Scientist: The target is a bacterial DNA-binding protein, or possibly one domain of it: MSSDEVLLSVAQAAERFGTSERFPRRLIAERRIRFVRLGRHVRIPAGAVDEFIQEGTVEPLSVRWRAGKVA

The starting binder is a nanobody: QVQLVESGGGVVQPGRSLRLSCAASGFTSSTFNMGWYRQAPGKQRELVASILIRDGSTNYADSVKGRFTISRDNSKNTMYLQMNSLKPEDTAVYYCATRTLDSSRGEISIHWGQGTQVTVSS

This is the structural model for those sequences.
Amino acid sequence: MSSDEVLLSVAQAAERFGTSERFPRRLIAERRIRFVRLGRHVRIPAGAVDEFIQEGTVEPLSVRWRAGKVA
Amino acid sequence: QVQLVESGGGVVQPGRSLRLSCAASGFTSSTFNMGWYRQAPGKQRELVASILIRDGSTNYADSVKGRFTISRDNSKNTMYLQMNSLKPEDTAVYYCATRTLDSSRGEISIHWGQGTQVTVSS
């Protein structure tokens, strides 16, 4: 708790996304999410997962929904 | 308030198919994921399939890949799980669910349906 950011395994990131592990692995491979390397393992900051989710929900829905479907 | 109503469960023989439906309403702009989970007796609930709302990308548990297909009908706010080549191991209560991010708290909220039983018996 502190201001330090929690580092998630790929499995934990998948759980947070609600996806299989293939999805966060793909994001790492395509460099679409920030991650850290700890030895042979890759970890994803929990905030990176949340930022990815927010960018997806905010950017395409900045007017609340897509332009053709928002009043 | 998110409301999820599942239907389509039943008892079938191995090798047969079922199609589950989840009628959903009450989504917010922070809802980012819809999915199906299942829970067999004595086991923990596990992800079966999900769709990310932003781009429609789908995700499957390895145990169902190639046999199950998740899809969504945006015009009816309904999510489906087509389950082909059913096996006894697929016997479980199936739940639809949504995930919403509370960005101010960094918390994921999951809303669950009541579940529908699928039984595959030889």

Where do they meet, numbering each chain sequentially?

Colleague: Mainly along two largely helical stretches of the target, around R16 to F23 and D50 to G56. Binder F32 rests against target F17 and I53, while binder N33 and S50 hydrogen-bond to the backbone around target G18. All structures and binding effects here are computed estimates that only experiments could confirm.

Scientist: What does R99Y do in the binder's CDR3?

Colleague: The modelled interaction gets much weaker. The arginine hydrogen-bonds to the backbone of target E15 and lies against G18. A rigid ring may fit poorly there, but the mutant has no reliable pose to inspect.

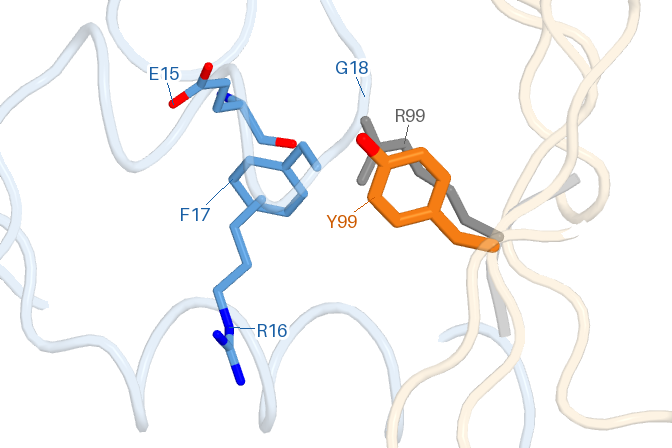
R99Y overlaid on the parent pose, with the old side chain gray, the new one orange and target E15, R16, F17 and G18 blue. Here and below, any dashes link polar atoms that lie close in one sampled model; some don't hold up in repeat predictions, and the text doesn't count them.

Scientist: And R99E, with T31N in CDR1?

Colleague: That pair is strongly disfavored by the calculation, and its placement is uncertain. Binder T31 has no stable contact to lose, so I suspect the charge reversal near target E15, though the two effects can't be separated.

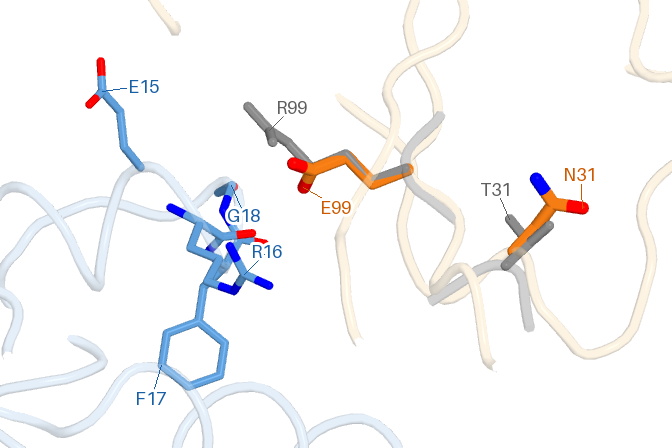
R99E and T31N overlaid on the parent pose, with target E15, R16, F17 and G18.

Scientist: What about S57E in CDR2?

Colleague: The predicted effect is positive. Serine only grazes target F23, whereas the longer glutamate lies against that ring and forms a salt bridge with target R26. That plausibly outweighs the lost contact between binder L52 and target T19. S57E joins the parent sequence.

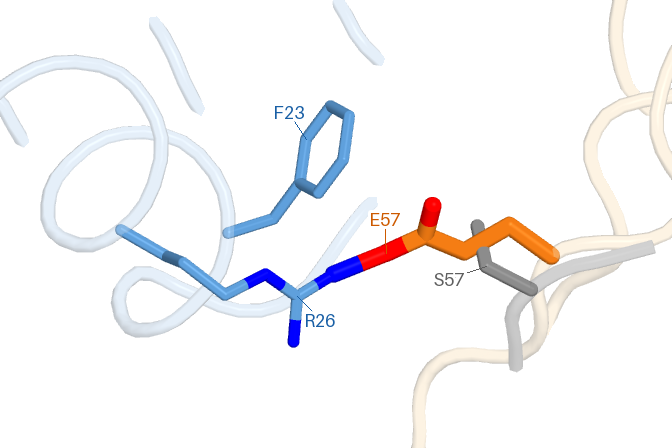
S57E beside target F23 and R26.

Scientist: How does T31I fare in CDR1?

Colleague: This mutant is less likely to bind, by the model. Neither side chain steadily touches the target. Binder N33 and L52 gain packing, but binder G106 loses its backbone hydrogen bond to target R16, so the cost may be indirect.

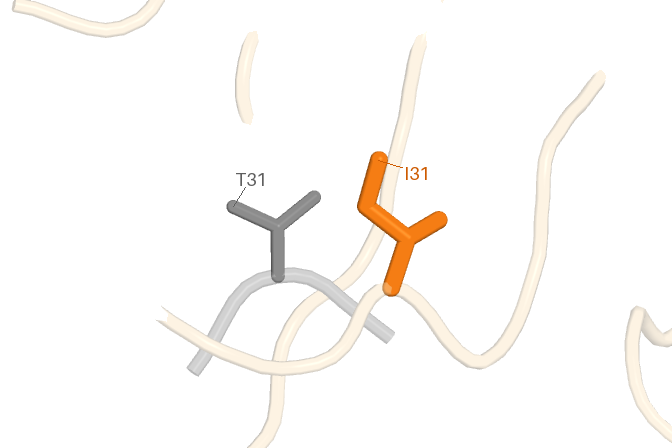
T31I, with no target residue near enough to draw.

Scientist: And I108W in CDR3?

Colleague: It is predicted to be very damaging. Isoleucine sits against target R16, and with tryptophan no dependable pose emerges. The larger ring may not fit this arrangement.

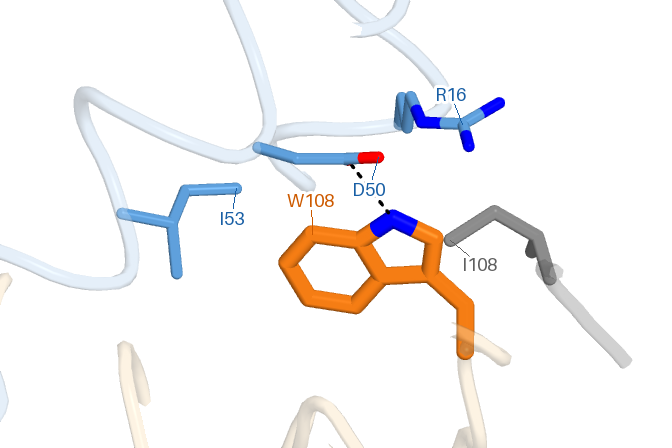
I108W with target R16, D50 and I53.

Scientist: What happens with I53L in the binder's CDR2?

Colleague: It is predicted to be tolerated, without benefit. Isoleucine has no lasting contact here, and leucine merely brushes target R64 in a shifted pose. The parent sequence stays.

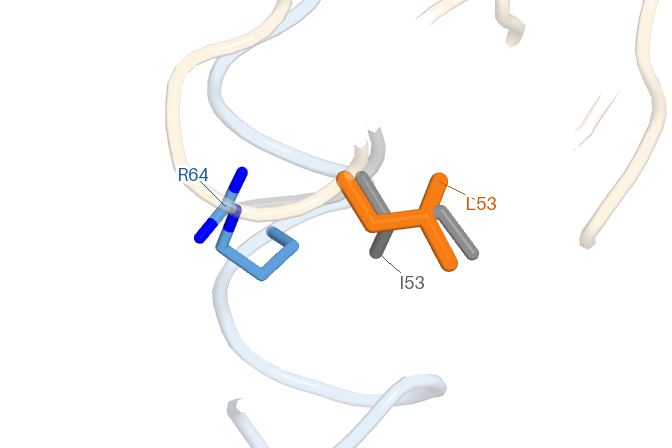
Binder I53L near target R64, with the old binder overlaid on the new pose.

Scientist: Suppose N33T in CDR1 comes with L101Y in CDR3?

Colleague: The modelled interaction is about unchanged, so neither is kept. Threonine retains the hydrogen bond to target F17's backbone but trades the one to G18 for packing. Tyrosine adds target Q54 to leucine's contacts with D50 and I53. Elsewhere, binder R54 gains contacts with target F52 but approaches the like-charged target R32, and binder G106 loses its hydrogen bond. These changes may cancel.

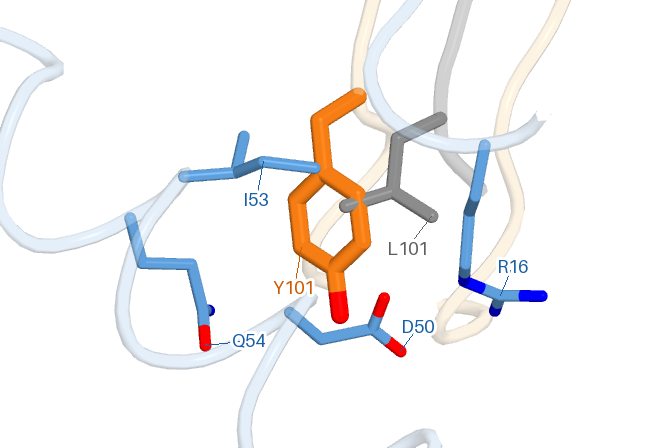
L101Y with target R16, D50, I53 and Q54.

Scientist: What about E107I in CDR3?

Colleague: The predicted effect is neutral, and it isn't retained. Both residues only skim target R16, which may be why the charge matters little.

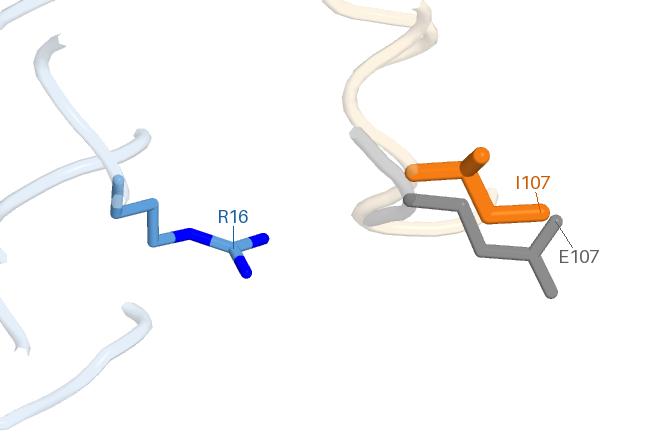
E107I near target R16.

Scientist: What if T31I and I108W come together?

Colleague: The modelled interaction gets weaker. The pose shifts, and binder I31 makes a backbone-to-backbone hydrogen bond with target V58. Position 108 leaves target R16, its tryptophan hydrogen-bonding to D50 and resting on I53 and T57. However, binder L101 loses target D50 and I53, and binder G106 loses its bond, perhaps outweighing the gains.

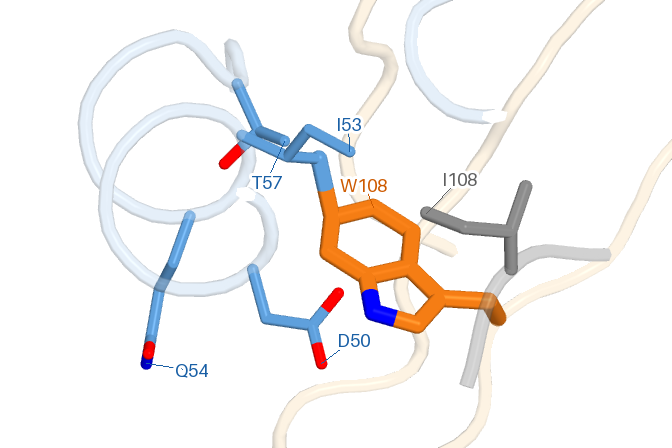
I108W with target D50, I53, Q54 and T57, the old binder overlaid on the new pose.

Scientist: And T31I with R99I?

Colleague: That pair is predicted to be advantageous, and both enter the parent sequence. The pose shifts, binder I31 bonds backbone to backbone with target V58, and binder F32 gains target F52 and G56, although binder L101 and G106 again lose those contacts. Position 99 gives up its bond to target E15 for light contact with R16, F17, G18 and I53. Since T31I alone is disfavored, the smaller residue at 99 may help the new pose settle, but R99I is not seen alone.

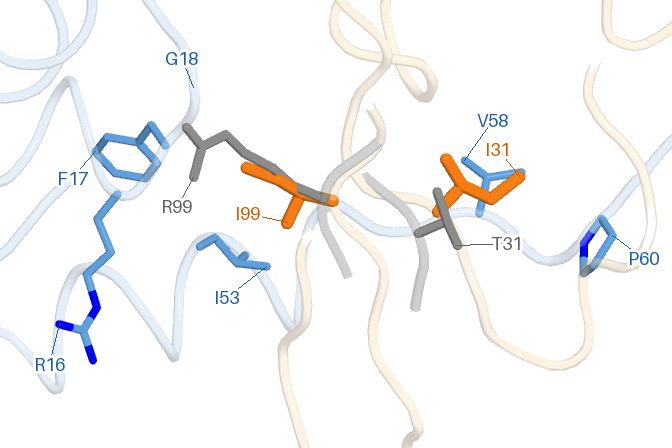
R99I and T31I with target R16, F17, G18, I53, V58 and P60, the old binder overlaid on the new pose.

Scientist: How about F27V in CDR1 with N59D in CDR2?

Colleague: The predicted effect is negative. Valine keeps phenylalanine's contact with target P60 and adds a backbone hydrogen bond to S62. Aspartate engages target S20 more extensively than asparagine but leaves T19, while binder L47 swaps target G18 for S20. These contacts don't clearly explain the decline or single out either mutation.

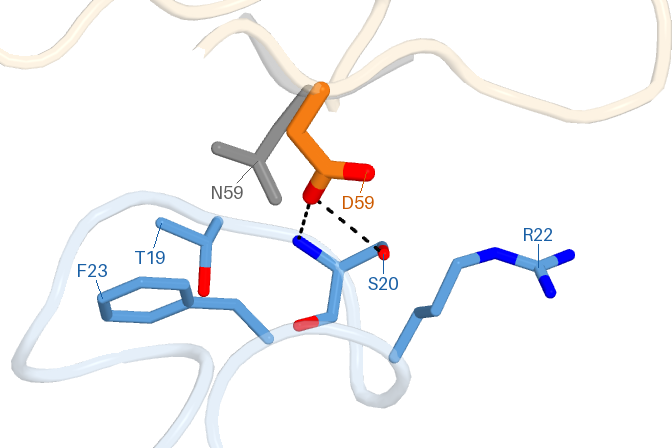
N59D with target T19, S20, R22 and F23.

Scientist: What does L101Y do by itself on this parent sequence?

Colleague: The mutant is more likely to bind, by the model, and becomes the parent sequence. Leucine touches target Q54 and T57; tyrosine keeps only Q54, while binder S30 gains target E59. A flat ring may suit the glutamine side chain, though the contacts explain the gain only partly.

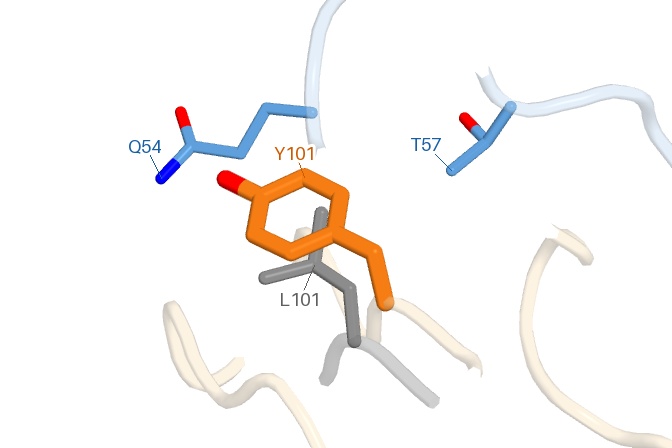
L101Y beside target Q54 and T57.

Scientist: And S50L in CDR2?

Colleague: The calculation heavily disfavors it and finds no trustworthy pose. Serine's hydroxyl bonds to the backbone of target G18. Leucine's side chain cannot, and probably crowds that loop.

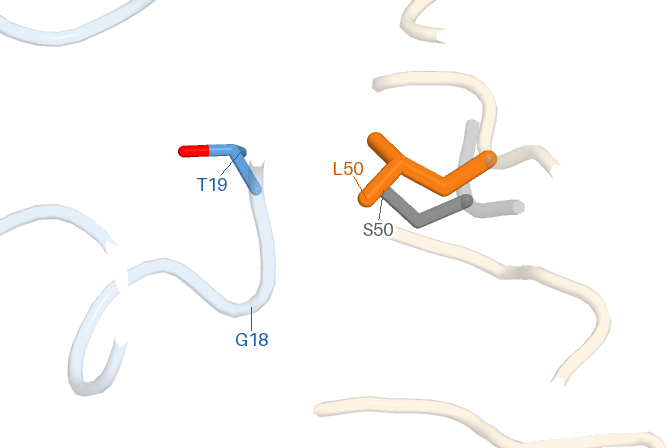
S50L with target G18 and T19.

Scientist: What about I108P?

Colleague: Proline is predicted to be tolerated, but isn't carried forward. In the current pose isoleucine lies against target D50 and I53, and proline does too, suggesting that either compact nonpolar residue serves.

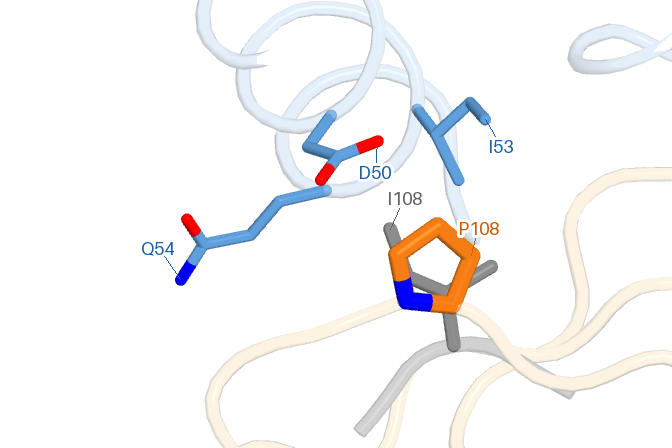
I108P with target D50, I53 and Q54.

Scientist: And N33V?

Colleague: Predicted binding hardly changes, so the parent sequence stands. Valine forfeits the hydrogen bond to target F17's backbone and only brushes F17 and G18, while binder S30 gains target V58. That bond seems dispensable.

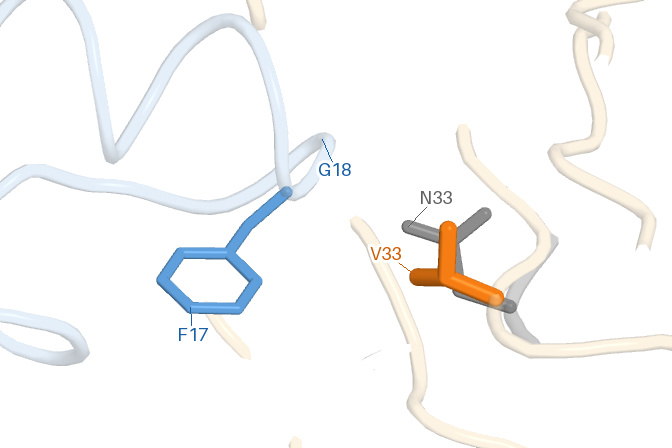
N33V beside target F17 and G18.

Scientist: What if the binder takes I53L and I99R together?

Colleague: The modelled interaction gets far weaker. Leucine preserves the contact with target V58, and arginine presses on target G18 without regaining its E15 bond. The pose shifts: binder R54 gains a salt bridge with target E55, but binder S30 and I31 lose contacts with target T57, E59 and P60. Arginine's length may be displacing CDR1, though it isn't isolated here.

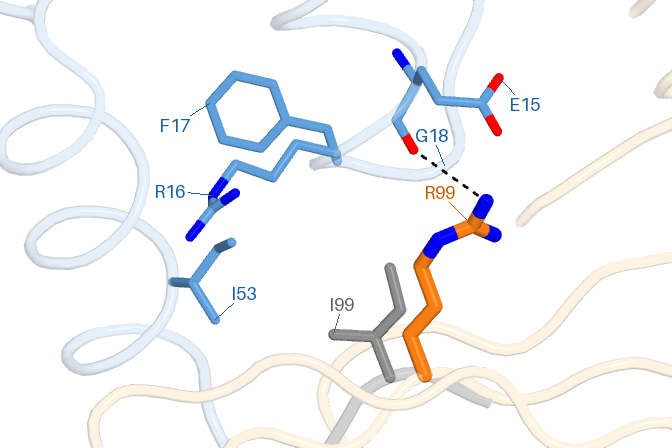
I99R with target E15, R16, F17, G18 and I53.

Scientist: How does I99W compare?

Colleague: Its predicted effect is strongly negative, with no settled pose. Isoleucine sits lightly against the target around G18, where tryptophan may lack room.

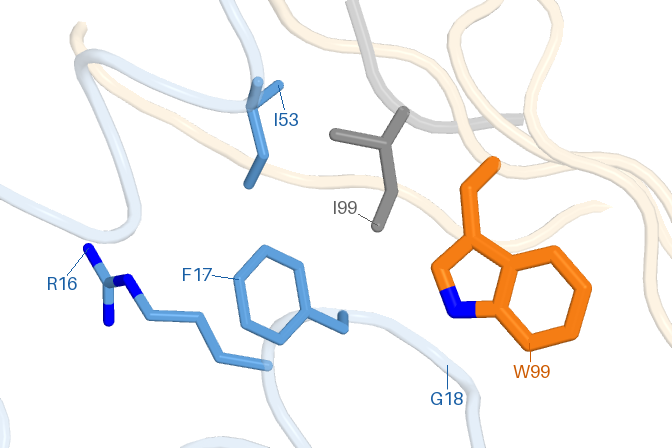
I99W with target R16, F17, G18 and I53.

Scientist: What about S50N?

Colleague: By the model, this mutant is far less likely to bind. Asparagine still bonds to target G18's backbone, but binder I31 loses target P60 as binder L47 gains target S20. Taken with S50L, this suggests that serine's small size matters.

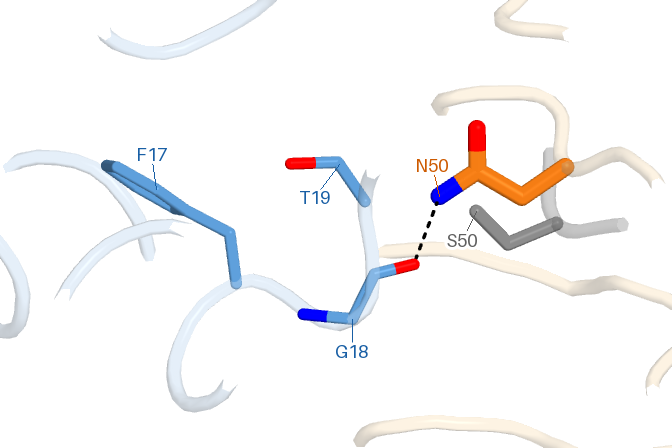
S50N with target F17, G18 and T19.

Scientist: And N59L?

Colleague: It is predicted to be highly damaging. Leucine keeps asparagine's contact with target T19 and adds F23, while binder N33 loses its bond to target F17. N33V loses that bond harmlessly, so the contacts leave this unexplained.

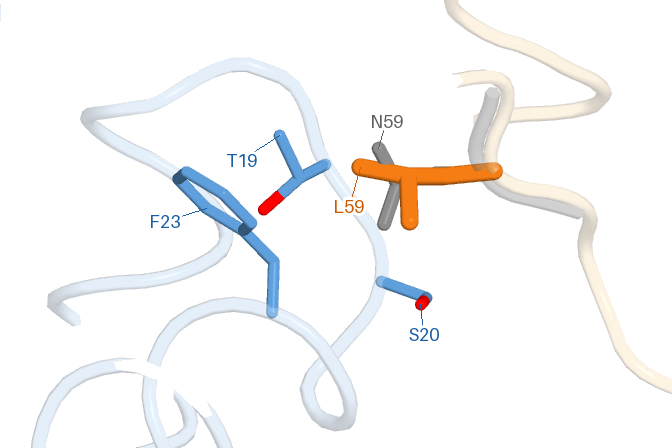
N59L with target T19, S20 and F23.

Scientist: Which design comes out best overall?

Colleague: The one carrying T31I, S57E, R99I and L101Y, which the calculation favors greatly over the start: QVQLVESGGGVVQPGRSLRLSCAASGFTSSIFNMGWYRQAPGKQRELVASILIRDGETNYADSVKGRFTISRDNSKNTMYLQMNSLKPEDTAVYYCATITYDSSRGEISIHWGQGTQVTVSS

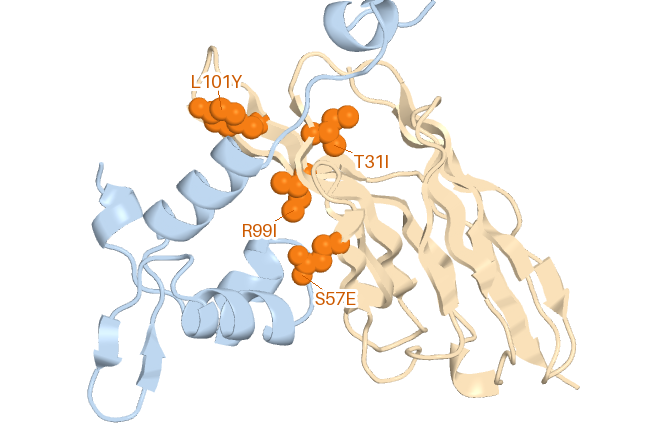
The final complex, with the target pale blue, the binder pale orange and side chains that differ from the start as orange spheres.

Scientist: So what does this target want from a binder?

Colleague: The predictions favor an interface with binder F32 against target F17, F52, I53 and G56, and CDR1 running along target T57 to P60, where binder I31 pairs with the V58 backbone. Binder I53 and R54 support that same stretch. They also favor glutamate at binder 57, reaching target F23 and R26, tyrosine at 101 against target Q54, and a compact nonpolar residue at 108.

Near the target's G18 loop, they favor modest side chains on the binder: serine at 50, asparagine at 59, and isoleucine at 99 together with I31. Binder positions 33 and 107 appear more forgiving. The changes to avoid, by the model, are larger residues at 50, aromatic rings at 99, tryptophan at 108 and leucine at 59.